Reshaping a minibinder against a VapC toxin

The surface this binder covers is a largely helical patch on a type II toxin-antitoxin system VapC family toxin from Novosphingobium. Aromatic and aliphatic side chains fill its middle, with charged residues around the rim. The binder, 63 residues long, meets it mainly through its third helix.

Target sequence: MAILIDSSVWIDHFRSPIDAIAGQILAGDVRMHRFVIGELALGSLPDRARFLRFLHALPSIPPSDHEALLAFIGEAALDNKGVGFVDAHLLKACADHGLMLWTHDRRLAEQAERLGLLHTA

Starting binder: MKFLKFENVKTKEDYEKMKKEIKDYLKKNGLYSGSSPGKYSDETKDFIADFVLAKYKKKLEKQ

A model of the two together, with the target as the first chain:
């Protein structure tokens, strides 16, 4: 089962290495999204150049069309749920591409679970 | 999915041996289904191995 990992999980790995990420990477199950790379790039990254190169080596899901995303937000009732614009893109990417979302953000995880898109390790 | 034996990485020598095993795996299998074997540079495979072994790298730095 392929998974999309959001910024919160990547960041948590830097603080306290997560064995489950290693397993998913080696299993070939990890997918990337350019907006996740963008969020990570705004932070403080250890070994920045090599890490960003690694993230770009993962298979990437293209962002949705803006109007299609706005329609998805309405259709999935994502308004007023405490999730951000990038979060909505990640949820739509998972729905469209048959992925499960791995996140440590509680509000995003709640919406992913409601939509049947939550990765449970 | 668990083909590597991380639990016995206790010395720097163990760590380097495990890195070689991970890098050999990536050379043969890539990062995902359909990727070309050997697609990734040695530097990238080295980084992935260190990333995968980060827990054990931190343990060894405390010795």

All structures here are computed, and each gain or loss in binding is a prediction that no measurement has confirmed. Every candidate carries one or more swaps in the binder and is compared with the baseline, the best design so far.

What does F47Y do to the binder's Phe47, which rests against the target's Asp47, Arg50, Phe51 and Phe54?

Result: The swap is expected to enhance affinity and enters the baseline. Tyrosine keeps the same neighbours, while the binder's Phe51 loses touch with target Ile21. A hydroxyl may suit the charged rim, but the contacts do not explain the gain.

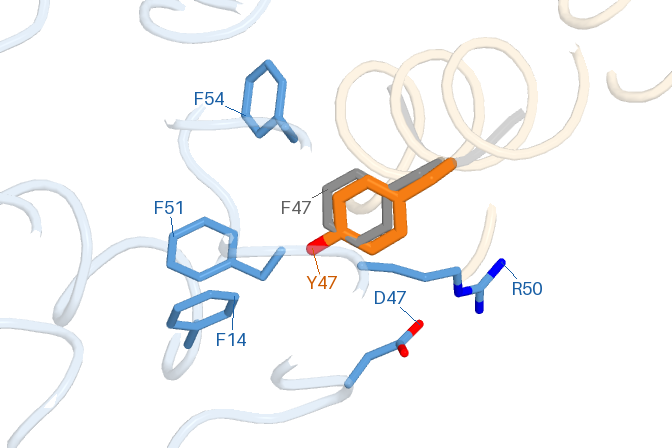
F47Y beside target Asp47, Arg50, Phe51 and Phe54, with the old side chain gray, the new one orange and target residues blue. Here and below, any dashes link polar atoms that lie close in one sampled model; some don't hold up in repeat predictions, and the text doesn't count them.

How does Y47R fare, putting arginine where the binder's tyrosine meets those same target residues?

Result: It scores below the baseline, and the complex cannot be modelled with confidence. Arginine probably covers the phenylalanines poorly and brings a positive charge too near target Arg50.

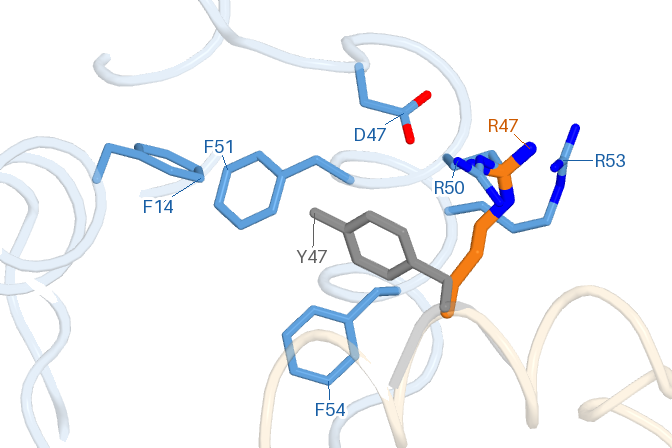
Y47R laid onto the earlier pose, near target Asp47, Arg50 and Phe54.

What happens with I22N, in the binder's second helix, where Ile22 only grazes target Leu26?

Result: It is predicted to be strongly deleterious, leaving no reliable binding position. So faint a contact hardly explains this. The isoleucine may instead support the binder's fold in a way polar asparagine cannot.

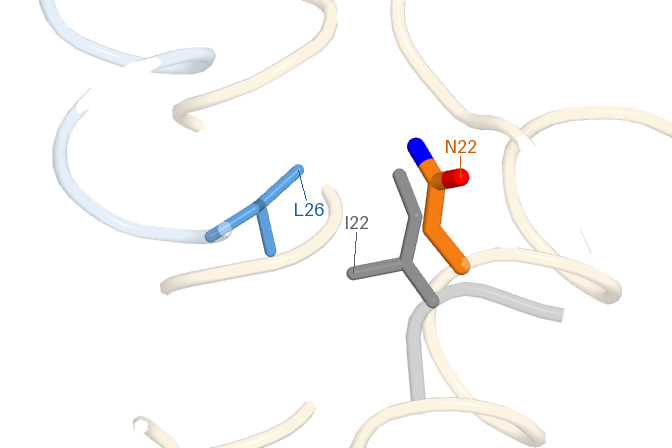
I22N near target Leu26.

And L4N, in the first helix, where the binder's Leu4 also brushes target Leu26?

Result: The swap is predicted to be neutral and is not kept. Asn4 has no lasting contact with the target, but the binder's Phe3 now reaches Leu26, perhaps compensating.

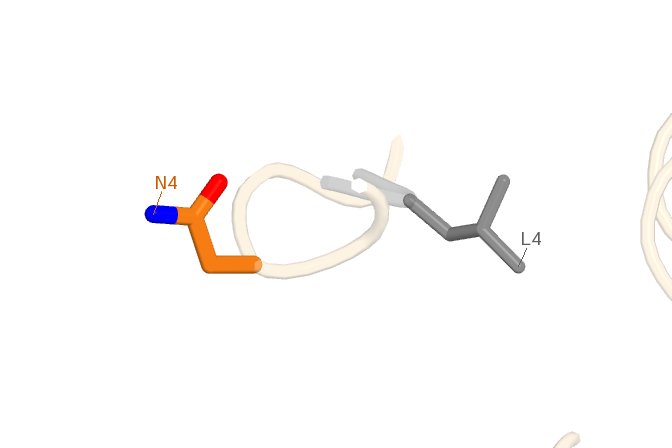
L4N, with the old binder laid onto the new pose and no target residue close enough to draw.

What about Y47I, which removes the binder's ring from target Asp47, Arg50, Phe51 and Phe54?

Result: The candidate scores level with the baseline, so tyrosine stays. Isoleucine lies against target Arg50, Arg53 and Phe54. Among other shifts, binder Asp50 gains a salt bridge to Arg50 and binder Phe51 loses target Trp10. Hydrophobic bulk seems sufficient here, even without a ring.

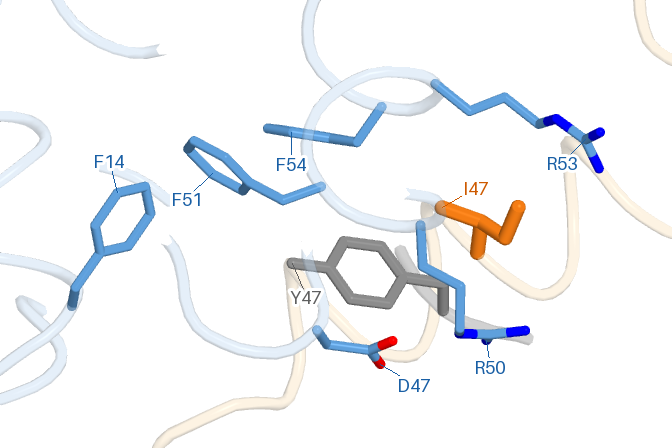
Y47I among target Arg50, Arg53 and Phe54.

What follows from F51N, when the binder's Phe51 nestles among target Trp10, His13, Ile25, Phe51 and Phe54?

Result: It is expected to reduce affinity sharply, and the model finds no convincing placement. A small amide would likely leave this greasy pocket underfilled and bury polar atoms without partners.

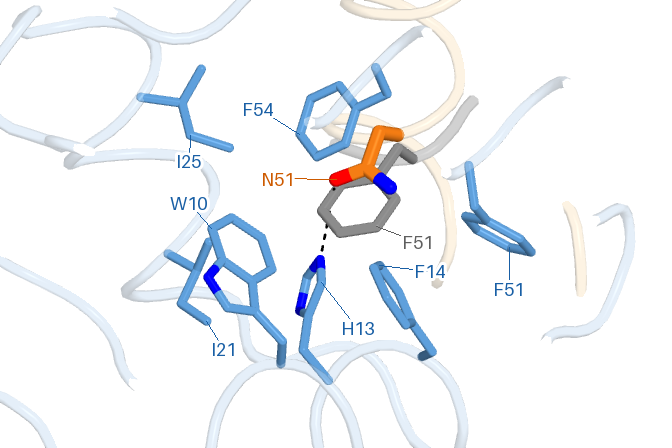
F51N amid target Trp10, His13, Ile25, Phe51 and Phe54.

How does E43D perform, shortening a binder glutamate that leans on target Arg50?

Result: The modelled interface improves, and the swap is carried forward. Asp43 forms salt bridges with target Arg50 and Arg53, plus a backbone hydrogen bond with Arg50. Binder Phe51 gains target Phe14, while binder Leu31 loses target Leu58. The shorter side chain apparently holds its charge better between the arginines.

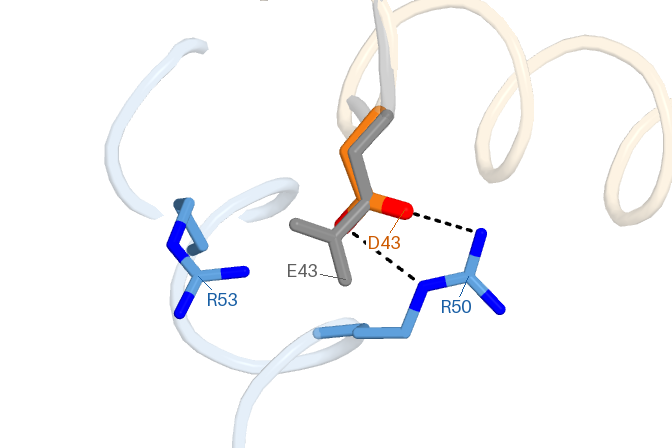
E43D with target Arg50 and Arg53.

What does I22N+D46P+V52I bring? Binder Ile22 skims target Leu26, Asp46 pairs with target Arg50, and Val52 sits on target Ala22 and Leu26.

Result: The candidate is far inferior by the score, with no dependable docking. I22N was already damaging alone, and proline removes a charge and may distort the third helix. V52I cannot be judged separately.

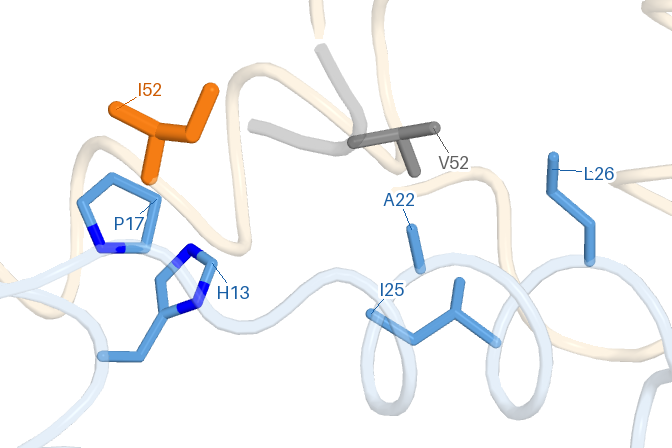
V52I laid onto the earlier pose, near target Ala22, Ile25 and Leu26.

What of L31V+Y32L+K58E? The binder's loop residues Leu31 and Tyr32 touch target Ala57 and Pro59 respectively, and its Lys58 touches target Pro17.

Result: This combination scores below the baseline. Val31 only skirts target Ile25, Leu26 and Gly28, Leu32 moves to target Ala57 and Leu58, and Glu58 scarcely reaches Pro17. Binder Tyr25 gains packing on Leu26, but looser contact elsewhere may outweigh it.

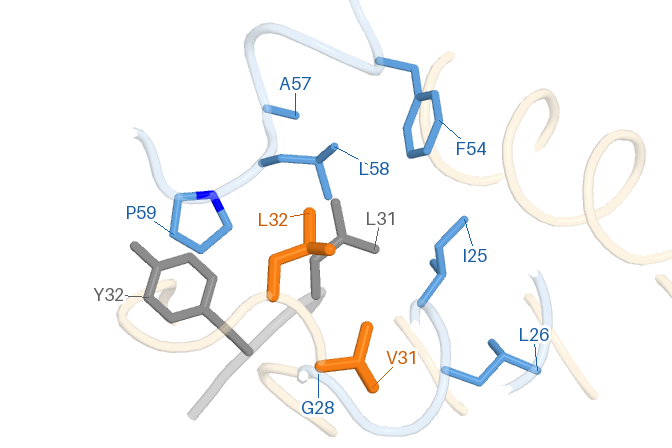
L31V+Y32L near target Gly28, Ala57, Leu58 and Pro59.

How do the conservative swaps L31M+Y47F+I48V play out? Binder Leu31 contacts target Ala57, Tyr47 spans target Asp47, Arg50, Phe51 and Phe54, and Ile48 also meets that Phe54.

Result: Together they are predicted to be deleterious. Met31 adds target Phe54 and the other two keep their partners, but binder Asp43 trades its backbone hydrogen bond with Arg50 for packing. Undoing the earlier F47Y gain may contribute.

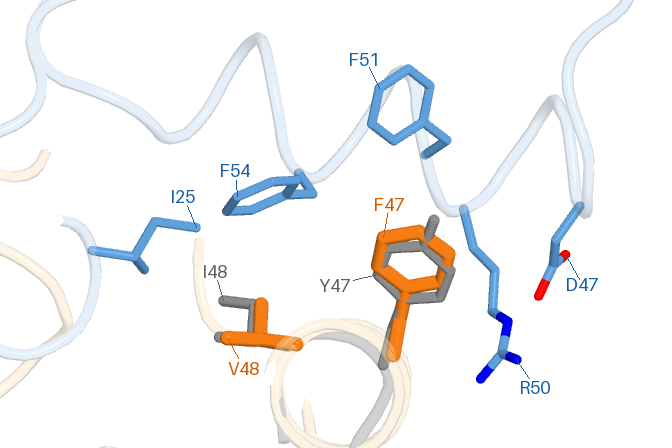
Y47F+I48V beside target Asp47, Arg50, Phe51 and Phe54.

What does Y32L do alone, replacing the binder ring that lies on target Pro59?

Result: It is expected to reduce affinity. Leucine touches target Gly28 and Pro59, and binder Leu31 regains target Leu58, but binder Phe51 loses target Phe14. A flat aromatic ring probably fits against proline better than a branched chain does.

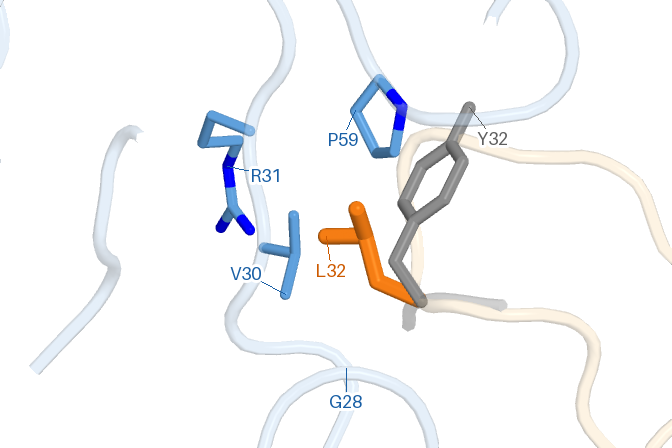
Y32L near target Gly28 and Pro59.

What comes of L31Y+V52S+K55Y? Binder Leu31 meets target Ala57, Val52 covers target Ala22 and Leu26, and Lys55 touches target Pro17 while pairing with Asp19.

Result: The modelled interface deteriorates. Tyr31 shifts to target Gly28, Ser52 and Tyr55 hardly reach the target, and the salt bridge disappears. Binder Tyr32 and Phe51 also lose target Pro59 and Phe14, respectively. Lost packing and lost charge pairing could both matter.

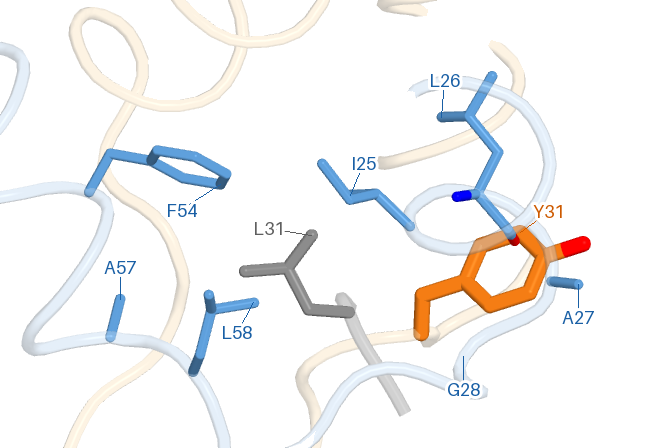
L31Y near target Gly28, Phe54 and Ala57.

How about L31F+T44F+K58E, where binder Leu31 rests on target Ala57, Thr44 grazes target Arg53, and Lys58 lies against target Pro17?

Result: It scores far below the baseline, and its position on the target is uncertain. Two new rings might crowd the interface, though the charge reversal could also be responsible.

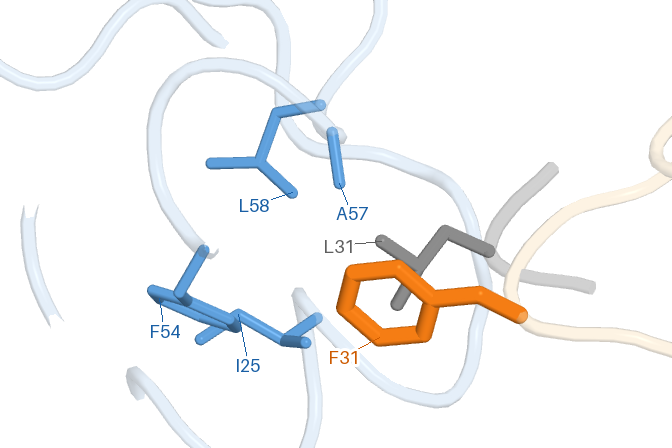
L31F near target Phe54, Ala57 and Leu58.

What happens with F3I+L4K+S33Y, when none of the binder's Phe3, Leu4 and Ser33 touches the target consistently?

Result: The candidate is superior by the score and becomes the baseline. Ile3 settles onto target Asp19, Ala22 and Gly23, while Lys4 and Tyr33 make no stable contact. Binder Val52 gains target Ile25, binder Phe51 forms a backbone hydrogen bond with His13, and binder Lys58 bonds to the backbone of target Arg15. Ile3 is a plausible contributor, but its effect is not isolated.

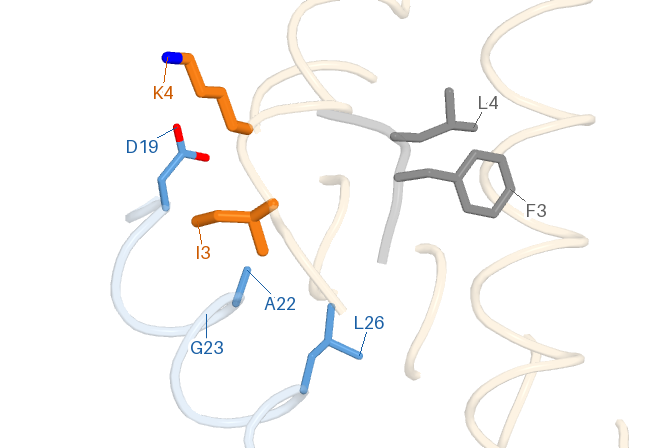
F3I+L4K near target Asp19, Ala22 and Gly23, with the old binder laid onto the new pose.

What is the effect of T44Y+D46Q+K55S? Binder Thr44 brushes target Arg53, while Asp46 and Lys55 form salt bridges with target Arg50 and Asp19, respectively.

Result: The set is predicted to be strongly deleterious, and no trustworthy arrangement emerges. Removing both charge pairs is a likely cause, although the bulky tyrosine may share the blame.

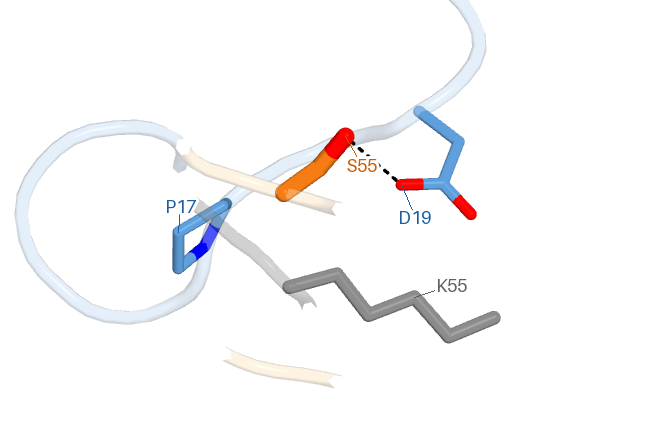
K55S near target Pro17 and Asp19.

How does I3V+F51Q+A54M compare? Binder Ile3 lies on target Asp19, Ala22 and Gly23, Phe51 fills the pocket around target Trp10, and Ala54 touches target Pro17.

Result: The modelled interface deteriorates badly. Val3 barely reaches target Gly23 and Leu26, and Gln51 only skims His13 and Phe14. Met54 spreads over target His13, Phe14 and Pro17, but several contacts elsewhere vanish. As with F51N, losing the buried ring is the leading suspect.

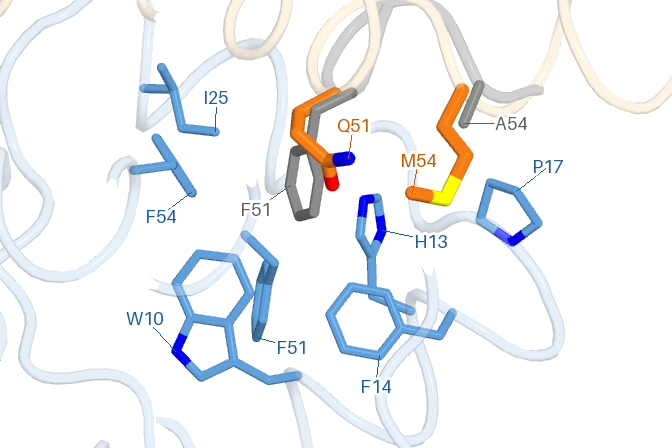
F51Q+A54M among target Trp10, His13, Phe14 and Pro17.

What does A54S change, adding a hydroxyl to the binder alanine beside target Pro17?

Result: Predicted affinity is essentially unchanged, and alanine stays. Serine keeps Pro17 and hydrogen bonds to target His13, but binder Phe51 and Lys58 lose their backbone hydrogen bonds with His13 and Arg15. The gain and losses may cancel.

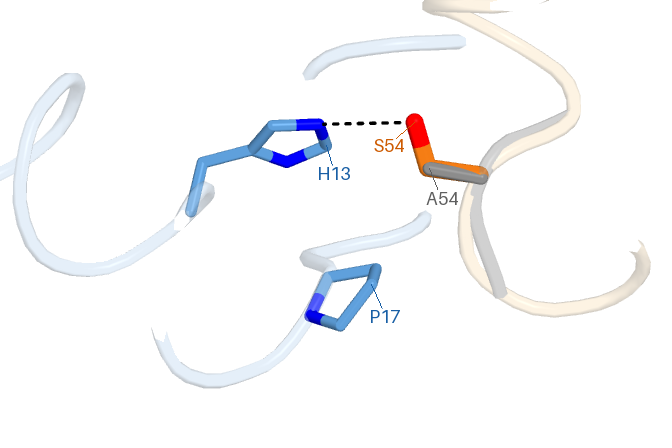
A54S with target His13 and Pro17.

What about D43E+Y47R+F51Y? Binder Asp43 pairs with target Arg50 and Arg53, Tyr47 covers target Asp47, Arg50, Phe51 and Phe54, and the binder's Phe51 occupies the Trp10 pocket.

Result: It is far inferior by the score, and the model cannot place it securely. D43E reverses an earlier gain and Y47R was unfavorable alone, so the cost of a hydroxyl in the pocket remains unknown.

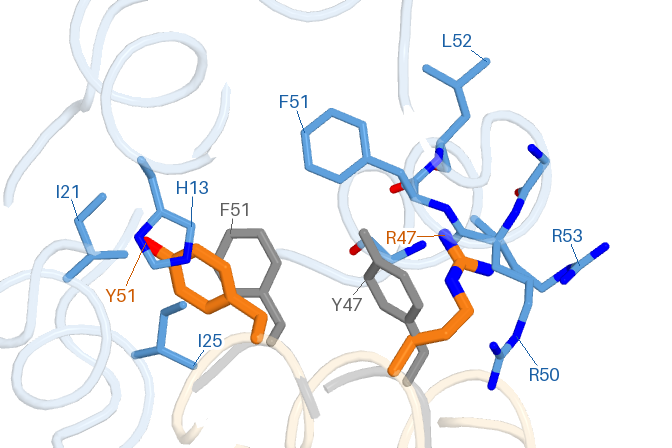
F51Y+Y47R laid onto the earlier pose, near target His13, Arg50, Phe51 and Phe54.

What does V9I+K20Q+I22V do, when binder Val9 and Lys20 have no regular target contact and Ile22 only grazes target Leu26?

Result: The trio is predicted to be beneficial and is kept. Ile9 and Gln20 remain off the interface, Val22 still grazes Leu26, and binder Tyr56 gains packing on target Asp19. The contacts explain little, so the benefit may come through the binder's fold.

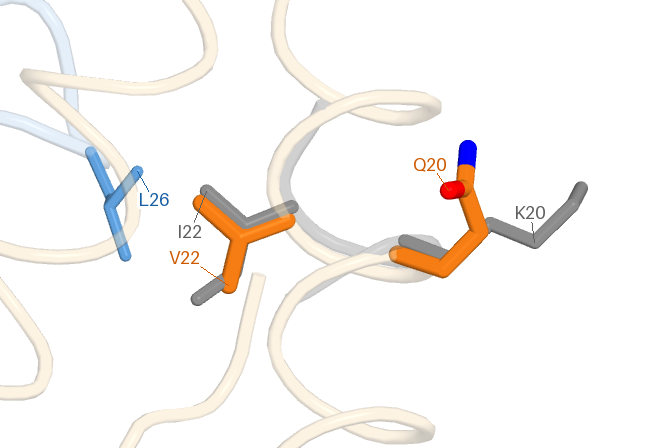
I22V+K20Q near target Leu26.

This last candidate is the best overall. It carries F3I+L4K+V9I+K20Q+I22V+S33Y+E43D+F47Y, scores far above the starting binder, and has a confidently predicted interface.

Final binder: MKIKKFENIKTKEDYEKMKQEVKDYLKKNGLYYGSSPGKYSDDTKDYIADFVLAKYKKKLEKQ

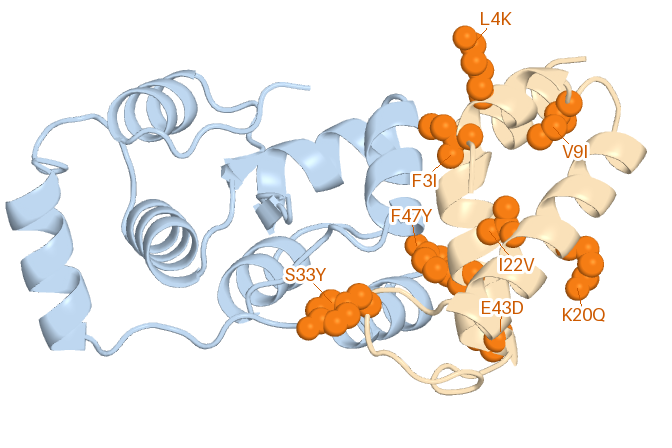
The whole final complex, with the target pale blue, the binder pale orange and side chains that differ from the start as orange spheres.

The predictions favor a hydrophobic center on the binder's third helix. Phe51 fills the target pocket of Trp10, His13, Phe14, Ile25, Phe51 and Phe54. Binder position 47 takes tyrosine, or isoleucine about equally, while binder Ile48 and Val52 extend the packing over target Phe54, Ala22 and Leu26.

Around the rim, the models favor complementary charges: binder Asp43 and Asp46 toward the target's Arg50, with Asp43 also reaching Arg53, and binder Lys55 toward target Asp19. They prefer tyrosine to leucine at binder position 32, against target Pro59. Binder Ile3 and Leu31 add packing at the edges, though neither was tested alone.

The swaps the predictions most clearly discourage in the binder are a polar amide at 51, arginine at 47 and asparagine at 22, a position that hardly meets the target yet seems to need a hydrophobic side chain.